# Side-chain swaps in a nanobody against a PCYCGC motif protein

The starting design is a nanobody (VHH) of 117 residues, modelled against a largely helical patch on a PCYCGC motif-containing (lipo)protein from Chloroflexota. Every structure and binding outcome here is computed, with none measured. Numbering is sequential along each chain, without an antibody scheme.

Target, possibly one domain of the protein: MPAEVQAAGARTQEAYRFAVANRAAAEQVPCYCGCVGLGHVSSYDCYVSEAQADGTLVFDFHAVNCTVCVDITQDQMWLLDGGTSPELIRAYMERHYAAFGPPTPLTAGAAGEMPAMSEH

Starting nanobody: EVQLVESGGGLVQTGGSLRLSCTASGSISSFMLIGWYRQVPGTQYELVAGIVNGTIILYEDSVKGRFTISRDNAKNTLYLQMNSLKPEDTGMYYCAGLDRENRRRSWGQGTQVTVSS

Predicted structure:
Amino acid sequence: MPAEVQAAGARTQEAYRFAVANRAAAEQVPCYCGCVGLGHVSSYDCYVSEAQADGTLVFDFHAVNCTVCVDITQDQMWLLDGGTSPELIRAYMERHYAAFGPPTPLTAGAAGEMPAMSEH
Amino acid sequence: EVQLVESGGGLVQTGGSLRLSCTASGSISSFMLIGWYRQVPGTQYELVAGIVNGTIILYEDSVKGRFTISRDNAKNTLYLQMNSLKPEDTGMYYCAGLDRENRRRSWGQGTQVTVSS
């Protein structure tokens, strides 16, 4: 883990470890922190900006200072522990986090629906 | 640790109704997620209906409009009203709660629902 992540609190470090280990799951969940303006398309993008072919990750440090990002990932971990399907996890996130800001768009393959807006 | 005891399962014909009850030994309002799960043979348990953070109600798509989850916090009891039952609803139904602090699910012993053609 990069020094910036290691300096963050335990909840933030746990969220980074989850995103790294569980890319497919993190890509199924939008983020509501306003990072759609940064071109993010899913919760994953708040933690990792690039996954290189040799397995090296280029981390995104947006989540180091983003309480909403970390809360979304922590809630996803709890809901997965509860056996909650991706569809129900997204329904929860919309109901709970929509007041914080617009969701990042998801790819059509990740959610089955995609907002009609730029993903960049 | 909160203990959960289910009741209300049984044999019913297609189109029939059942009401499941789950009584807790302590407060059900403290769970981050409390709900009804069913076990599909050979697979993991799946959430059928749940209450998240005490307010957000979630239903699996296959049961929307037919099942209604509710609770009575004063009695520490969770309910599942199951209407328009289909043979595919057959299964063992469990009440379970997930504590935010320890990430452990507390499980009941289960109640069998069998829907005949």

In CDR1, Met32 rests on target Trp78 and Leu33 on target Gly82, whose backbone hydrogen-bonds to framework Tyr37. In CDR2, Val52, Ile56 and Leu58 together cover target Leu79, Leu88, Ala91, Tyr92, Arg95 and His96. The binder's Asn53 hydrogen-bonds to target Tyr92, and its Ile57 backbone to target Arg95.

In CDR3, Leu98 lies against target Trp78 and Asp81. Arg100 forms a salt bridge with target Asp75, Arg103 pairs with target Glu14 and Asp81, and Arg105 hydrogen-bonds to the backbone of that same Asp81.

Each mutant is made from, and compared with, the baseline: the best design so far.

## Ser29 to Leu

Does swapping Ser29 for Leu reduce the binder's predicted affinity?

No, it leaves it about as is. Neither side chain at this CDR1 position keeps in contact with the target, so the added hydrophobic bulk has no apparent partner. The starting design remains the baseline.

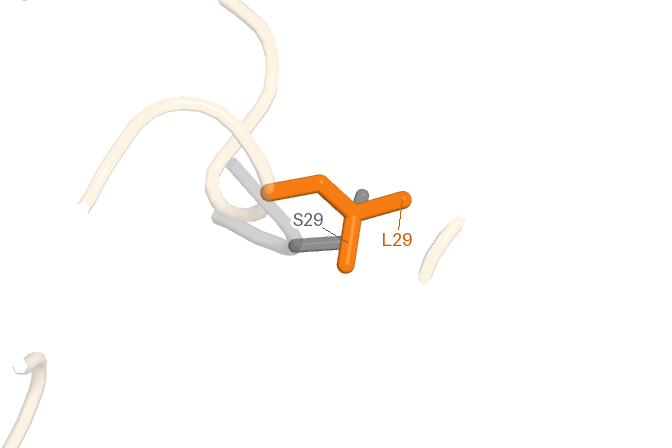
Ser29 to Leu, with no target residue near enough to draw; close-ups show the old side chain in gray, the new in orange and target residues in blue. Dashes in these pictures mark polar contacts in a single prediction; only those that persist from model to model count as bonds in the text.

## Arg100 to Lys

How does swapping Arg100 for Lys alter the modelled interaction?

It leaves its strength essentially unaltered. Lys keeps the positive charge in CDR3 but loses the salt bridge to target Asp75, while the binder's Arg103 gains a hydrogen bond to target Gln74. Either the changes offset each other or the bridge contributes little. The baseline keeps Arg100.

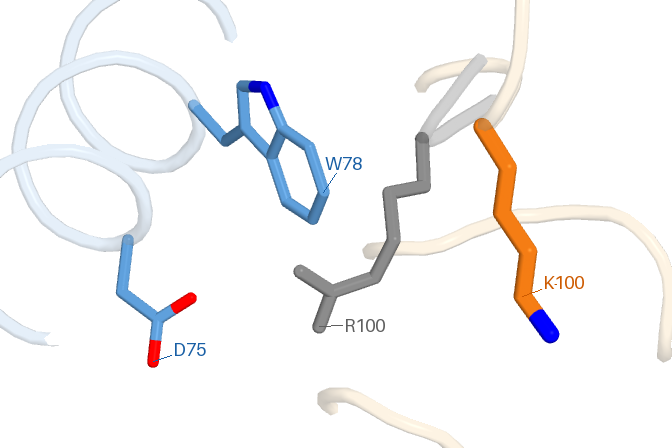
Arg100 to Lys, with target Asp75 and Trp78.

## Ser30 to Asp and Asn53 to Arg

Is the mutant with Ser30 to Asp and Asn53 to Arg worth pursuing for binding?

Yes, it is predicted to bind better, and it becomes the baseline. In CDR2, Arg53 keeps the hydrogen bond Asn made to target Tyr92, lies against target Tyr92 and His96, and forms a salt bridge with target Asp75. Its long, positive side chain suits an acid beside aromatic rings. Position 30 in CDR1 has no lasting contact either way, so Arg53 is the likelier contributor, though the swaps are not separated.

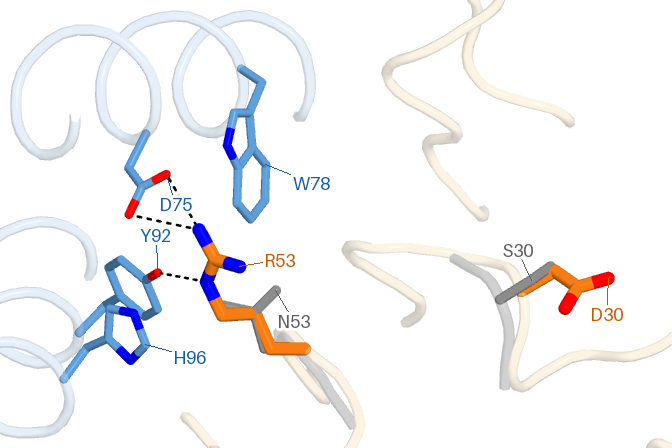
Asn53 to Arg and Ser30 to Asp, with target Asp75, Trp78, Tyr92 and His96.

## Arg100 to Lys and Arg105 to Met

For predicted binding, is Arg100 to Lys with Arg105 to Met an upgrade or a downgrade?

An upgrade, and both CDR3 swaps enter the baseline. Arg100 by now has no stable contact, and Lys only grazes target Trp78. Met105 stays against target Gly82 but gives up Arg's hydrogen bonds to the backbone of target Asp81 and Gly82. Lys100 alone made little difference in the starting design, which hints at Met105, but the contacts do not explain the gain.

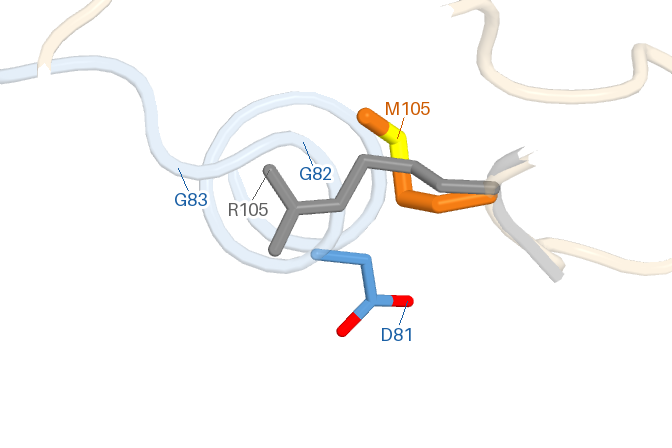
Arg105 to Met, with target Asp81, Gly82 and Gly83.

## Glu101 to Asp

Does swapping Glu101 for Asp weaken the predicted binding?

No, it stays about level. Both acids only brush target Trp78 from CDR3, so shortening the side chain seems to cost little. The baseline stands.

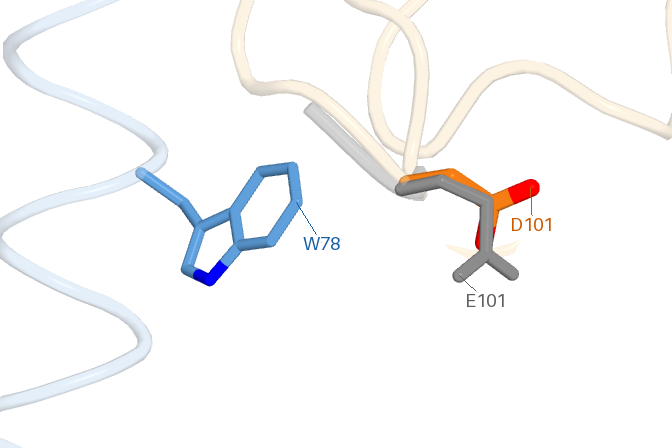
Glu101 to Asp, with target Trp78.

## Leu58 to Asp

What does swapping Leu58 for Asp do to the modelled interaction?

It greatly diminishes it, and the mutant cannot be placed reliably on the target. Leu58 in CDR2 covers target Leu88, Ala91 and Tyr92. Asp is shorter and charged, so it would probably leave this hydrophobic patch poorly filled and pay to shed its water. The baseline keeps Leu58.

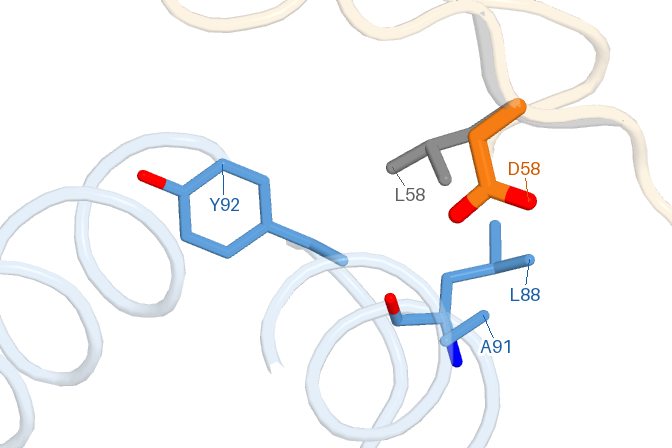
Leu58 to Asp, laid onto the earlier design's pose, with target Leu88, Ala91 and Tyr92.

## Val52 to Asp and Leu98 to Met

Is combining Val52 to Asp with Leu98 to Met worth pursuing?

No, it is predicted to bind far worse, with no dependable pose, and the baseline stays. Val52 in CDR2 normally nestles against target Leu79 and Tyr92, and Leu98 in CDR3 against target Trp78 and Asp81. Putting a charge beside Leu79 looks harsher than exchanging Leu for Met, but either swap could be responsible.

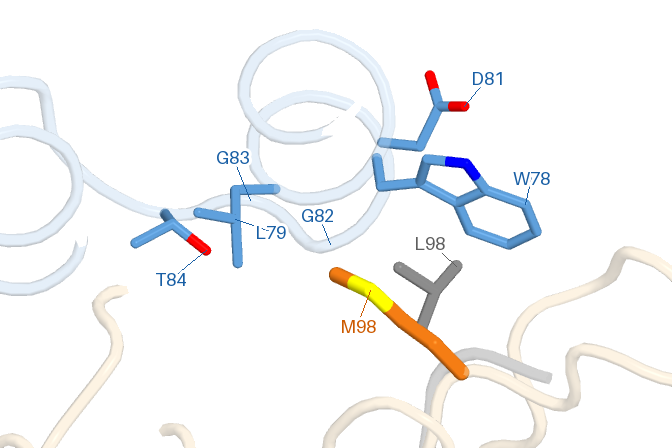
Leu98 to Met, laid onto the earlier design's pose, with target Trp78, Leu79, Asp81 and Gly82.

## Met32 to Tyr

Is swapping Met32 for Tyr an upgrade or a downgrade in predicted binding?

An upgrade, and Tyr32 joins the baseline. Met in CDR1 touches only target Trp78, whereas Tyr spans target Trp78 and Leu79 and hydrogen-bonds to target Asp75. The broad ring plausibly fills this spot better, although the binder's Arg53 loses contact with target His96.

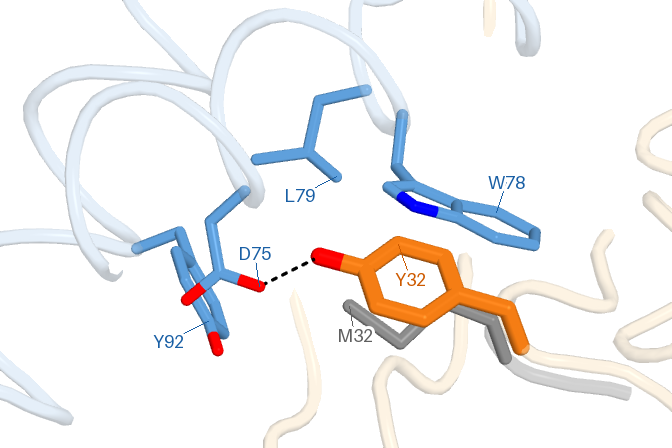
Met32 to Tyr, with target Asp75, Trp78, Leu79 and Tyr92.

## Tyr32 to Arg and Tyr59 to His

Do Tyr32 to Arg and Tyr59 to His together reduce the predicted affinity?

Yes, they reduce it, so neither is kept. Arg32 still touches target Trp78, but loses target Leu79 and makes no bond to target Asp75 despite its positive charge. Position 59 in CDR2 only skims target Leu88 as Tyr or His, and framework Leu47 gains contact with target Thr84. Losing the ring at 32 is the likelier cause.

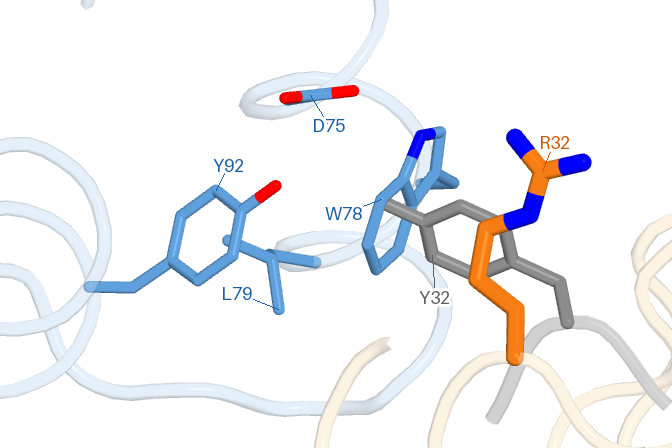
Tyr32 to Arg, with target Asp75, Trp78, Leu79 and Tyr92.

## Gly54 to Asn and Asp99 to Leu

How do Gly54 to Asn and Asp99 to Leu alter the modelled interaction?

They leave it much the same. Position 54 in CDR2 makes no lasting contact, and position 99 in CDR3 only grazes target Trp78, whether acidic or hydrophobic. The baseline is unchanged.

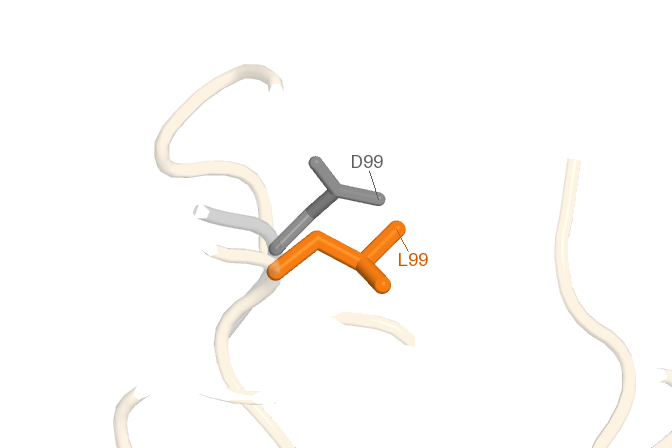
Asp99 to Leu, with no target residue near enough to draw.

## Gly54 to Asn and Asn102 to Thr

Is Gly54 to Asn worth pursuing alongside Asn102 to Thr?

Not for binding, which is predicted to be about unchanged. Neither the CDR2 nor the CDR3 position engages the target steadily, before or after, so the new polar groups have no evident partner there. The baseline holds.

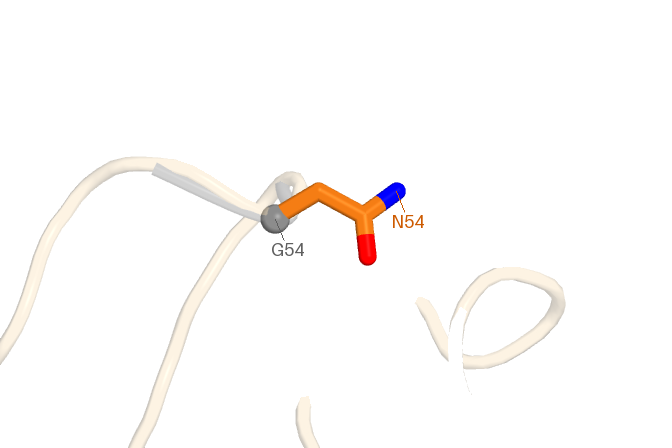
Gly54 to Asn, with no target residue close enough to show.

## Ile56 to Arg and Leu58 to Phe

For predicted binding, is Ile56 to Arg with Leu58 to Phe an upgrade or a downgrade?

A large downgrade, and both CDR2 swaps are dropped. Arg56 leaves target Arg95, stays on target Tyr92, and gains a salt bridge to target Asp75, contact with target His96 and Tyr97, and a hydrogen bond to the latter. Phe58 keeps target Leu88 and Tyr92 but trades Ala91 for Leu79.

The binder's Arg53 shifts its hydrogen bond from target Tyr92 to Tyr97, and its Ile57 backbone gains one to target His96. Meanwhile Tyr32 loses target Leu79, and Leu33 loses target Gly82. The bulkier pair appears to push the binder out of its fit, which the new bonds do not make up for.

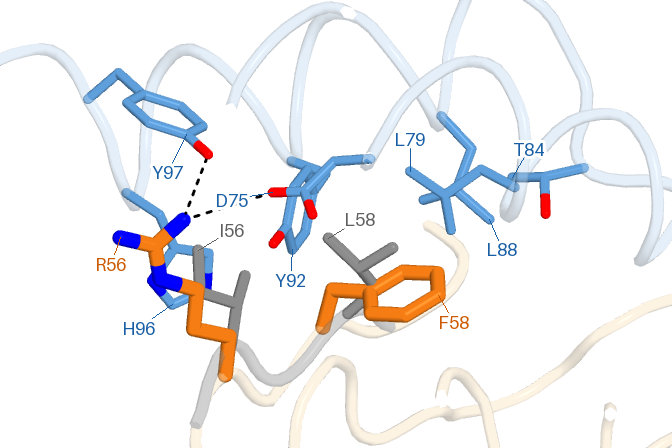
Ile56 to Arg and Leu58 to Phe, with the old binder laid onto the new pose, near target Asp75, Leu79, Leu88, Tyr92, His96 and Tyr97.

## Glu101 to Arg

Does swapping Glu101 for Arg lower the predicted affinity?

No, it leaves it roughly as is. Neither residue holds a target contact from this CDR3 position, which may be why reversing the charge matters so little. Neighbouring Lys100 settles against target Trp78 without clear benefit, and the baseline stays.

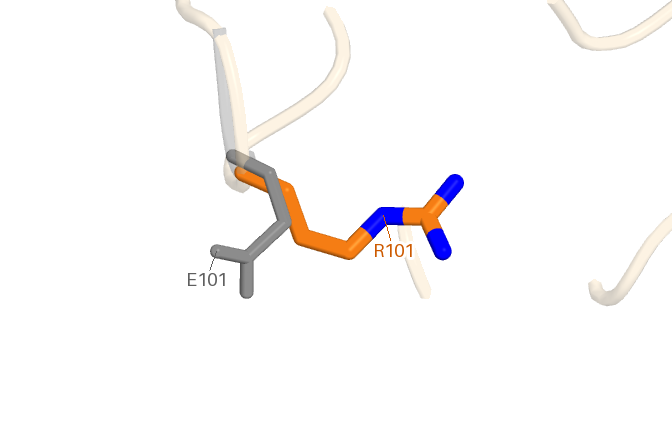
Glu101 to Arg, with no target residue near enough to draw.

## Arg53 to Asn and Leu98 to Arg

What happens to the modelled interaction with Arg53 to Asn and Leu98 to Arg?

It is sharply diminished, and no trustworthy pose emerges. The swaps remove the CDR2 arginine that bridges to target Asp75 and put a long, charged side chain where Leu98 meets target Trp78 and Asp81. The starting design docks with Asn53, so Arg98 is the stronger suspect, though both may contribute. The baseline keeps Arg53 and Leu98.

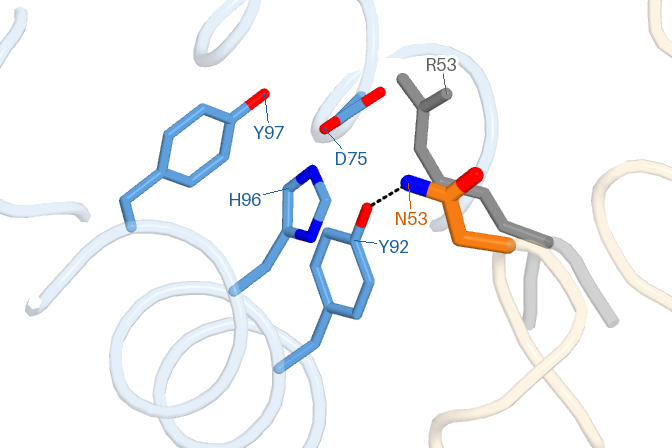
Arg53 to Asn, with target Asp75, Tyr92, His96 and Tyr97.

## Asp99 to Leu and Glu101 to Arg

Is the mutant with Asp99 to Leu and Glu101 to Arg worth pursuing?

Not for binding, where the prediction hardly moves. Position 99 still only brushes target Trp78, and 101 stays unengaged. Making CDR3 more positive seems of little use when the altered side chains reach no target acid. The baseline stands.

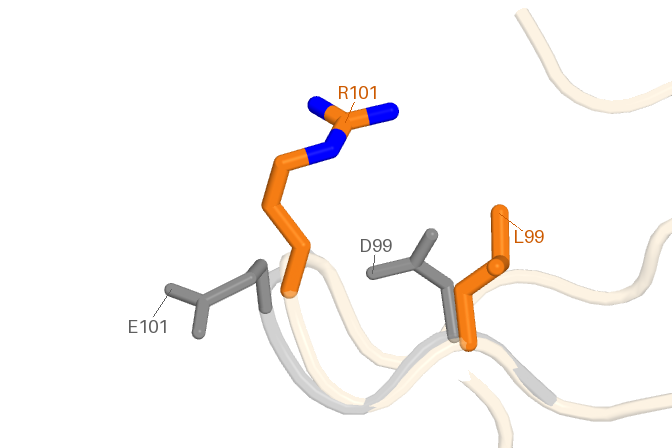
Asp99 to Leu and Glu101 to Arg, with no target residue close enough to show.

## Val52 to Thr and Arg103 to His

Is Val52 to Thr with Arg103 to His an upgrade or a downgrade in predicted binding?

A steep downgrade, leaving the baseline in place. Thr52, similar to Val in size but more polar, keeps target Tyr92 and loses target Leu79. His103, shorter than Arg and mostly uncharged, stays on target Trp78 but loses the salt bridges to target Glu14 and Asp81. The binder's Leu58 also slips off target Leu88. Both CDR2 and CDR3 lose contacts, so neither swap can be singled out.

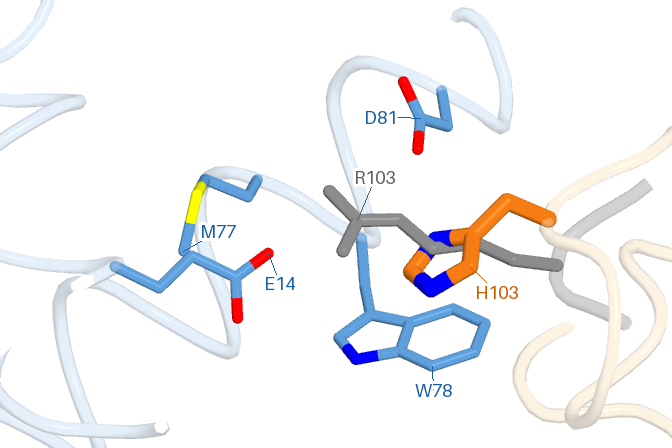
Arg103 to His, with target Glu14, Met77, Trp78 and Asp81.

## Tyr32 to Phe and Lys100 to Arg

Do Tyr32 to Phe and Lys100 to Arg reduce the predicted affinity?

No, they leave it about where it is, and the baseline stays. Phe32 cannot hydrogen-bond to target Asp75 but still touches it, along with target Trp78 and Leu79. Position 100 only skims Trp78 either way. Elsewhere, Arg53 lies against and hydrogen-bonds to target His96, Arg103 reaches target Met77, and Leu47 leaves target Leu88. The ring at 32 seems to matter more than its hydroxyl, though these shifts could mask a loss.

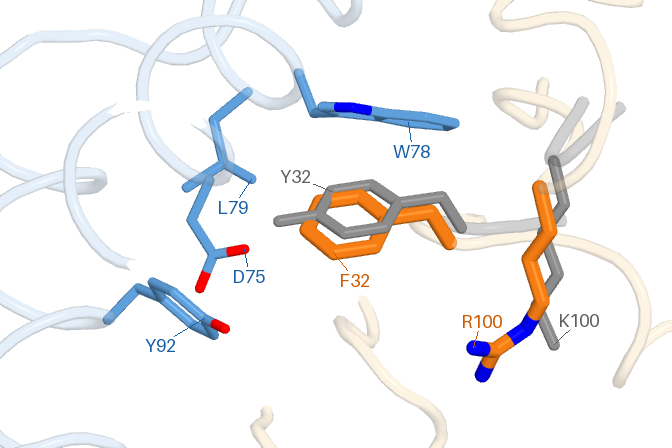
Tyr32 to Phe and Lys100 to Arg, with target Asp75, Trp78, Leu79 and Tyr92.

## Leu33 to Gly and Leu98 to Ile

How do Leu33 to Gly and Leu98 to Ile alter the modelled interaction?

They weaken it severely, leaving the pose uncertain, and neither is kept. Gly removes the CDR1 side chain that covers target Gly82 and loosens the backbone. Ile branches closer to the backbone than Leu and may fit less well against target Trp78 and Asp81. Either change could account for the loss.

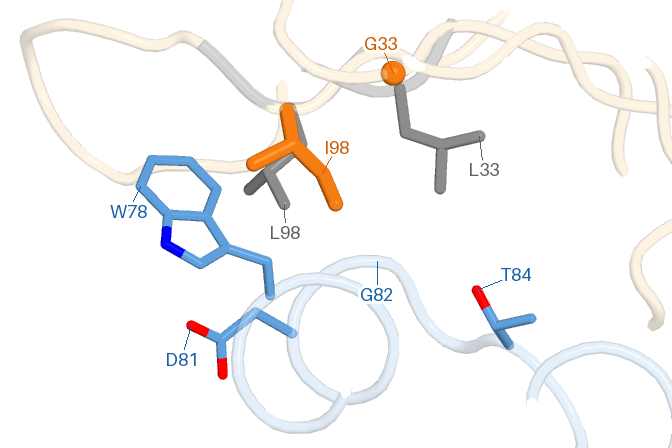
Leu98 to Ile and Leu33 to Gly, laid onto the earlier design's pose, with target Trp78, Asp81, Gly82 and Thr84.

## The best design and what the target wants

The best design carries Ser30 to Asp, Met32 to Tyr, Asn53 to Arg, Arg100 to Lys and Arg105 to Met. It is predicted to bind far better than the start, with a confidently modelled interface.

Final nanobody: EVQLVESGGGLVQTGGSLRLSCTASGSISDFYLIGWYRQVPGTQYELVAGIVRGTIILYEDSVKGRFTISRDNAKNTLYLQMNSLKPEDTGMYYCAGLDKENRRMSWGQGTQVTVSS

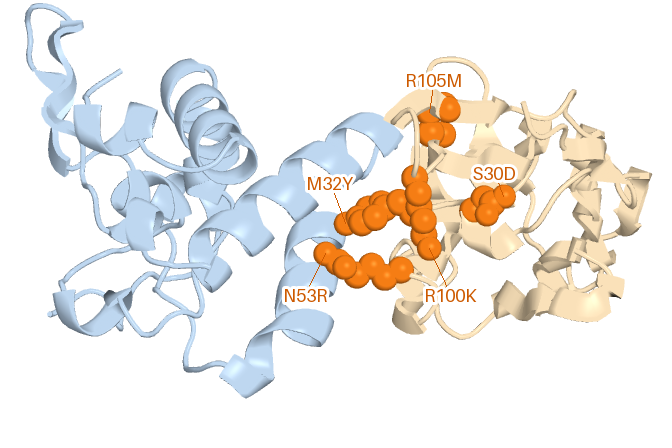
The whole final complex, with the target in pale blue, the binder in pale orange and side chains that differ from the start as orange spheres.

The predictions favor a snug hydrophobic centre. That means an aromatic ring at binder position 32 over target Trp78 and Leu79, and aliphatic Val52, Ile56 and Leu58 around target Tyr92. Leu33 and Tyr37 meet target Gly82, and Leu98 meets target Trp78. Every mutant altering Leu98 is predicted to bind far worse, though each carries a second swap.

The favored designs also have long, positive side chains that reach the target's acids: Arg53 for Asp75, and Arg103 for Glu14 and Asp81. Binder positions 29, 54 and 99 to 102 tolerate the swaps tried, with little sign of gain.

The predictions argue against a charge on the hydrophobic patch, most clearly at binder position 58. From paired swaps, they also caution against polar residues at 52, extra bulk at 56 and 58, and stripping the side chain from 33, and they favor keeping the existing fit over adding polar bonds that disturb it.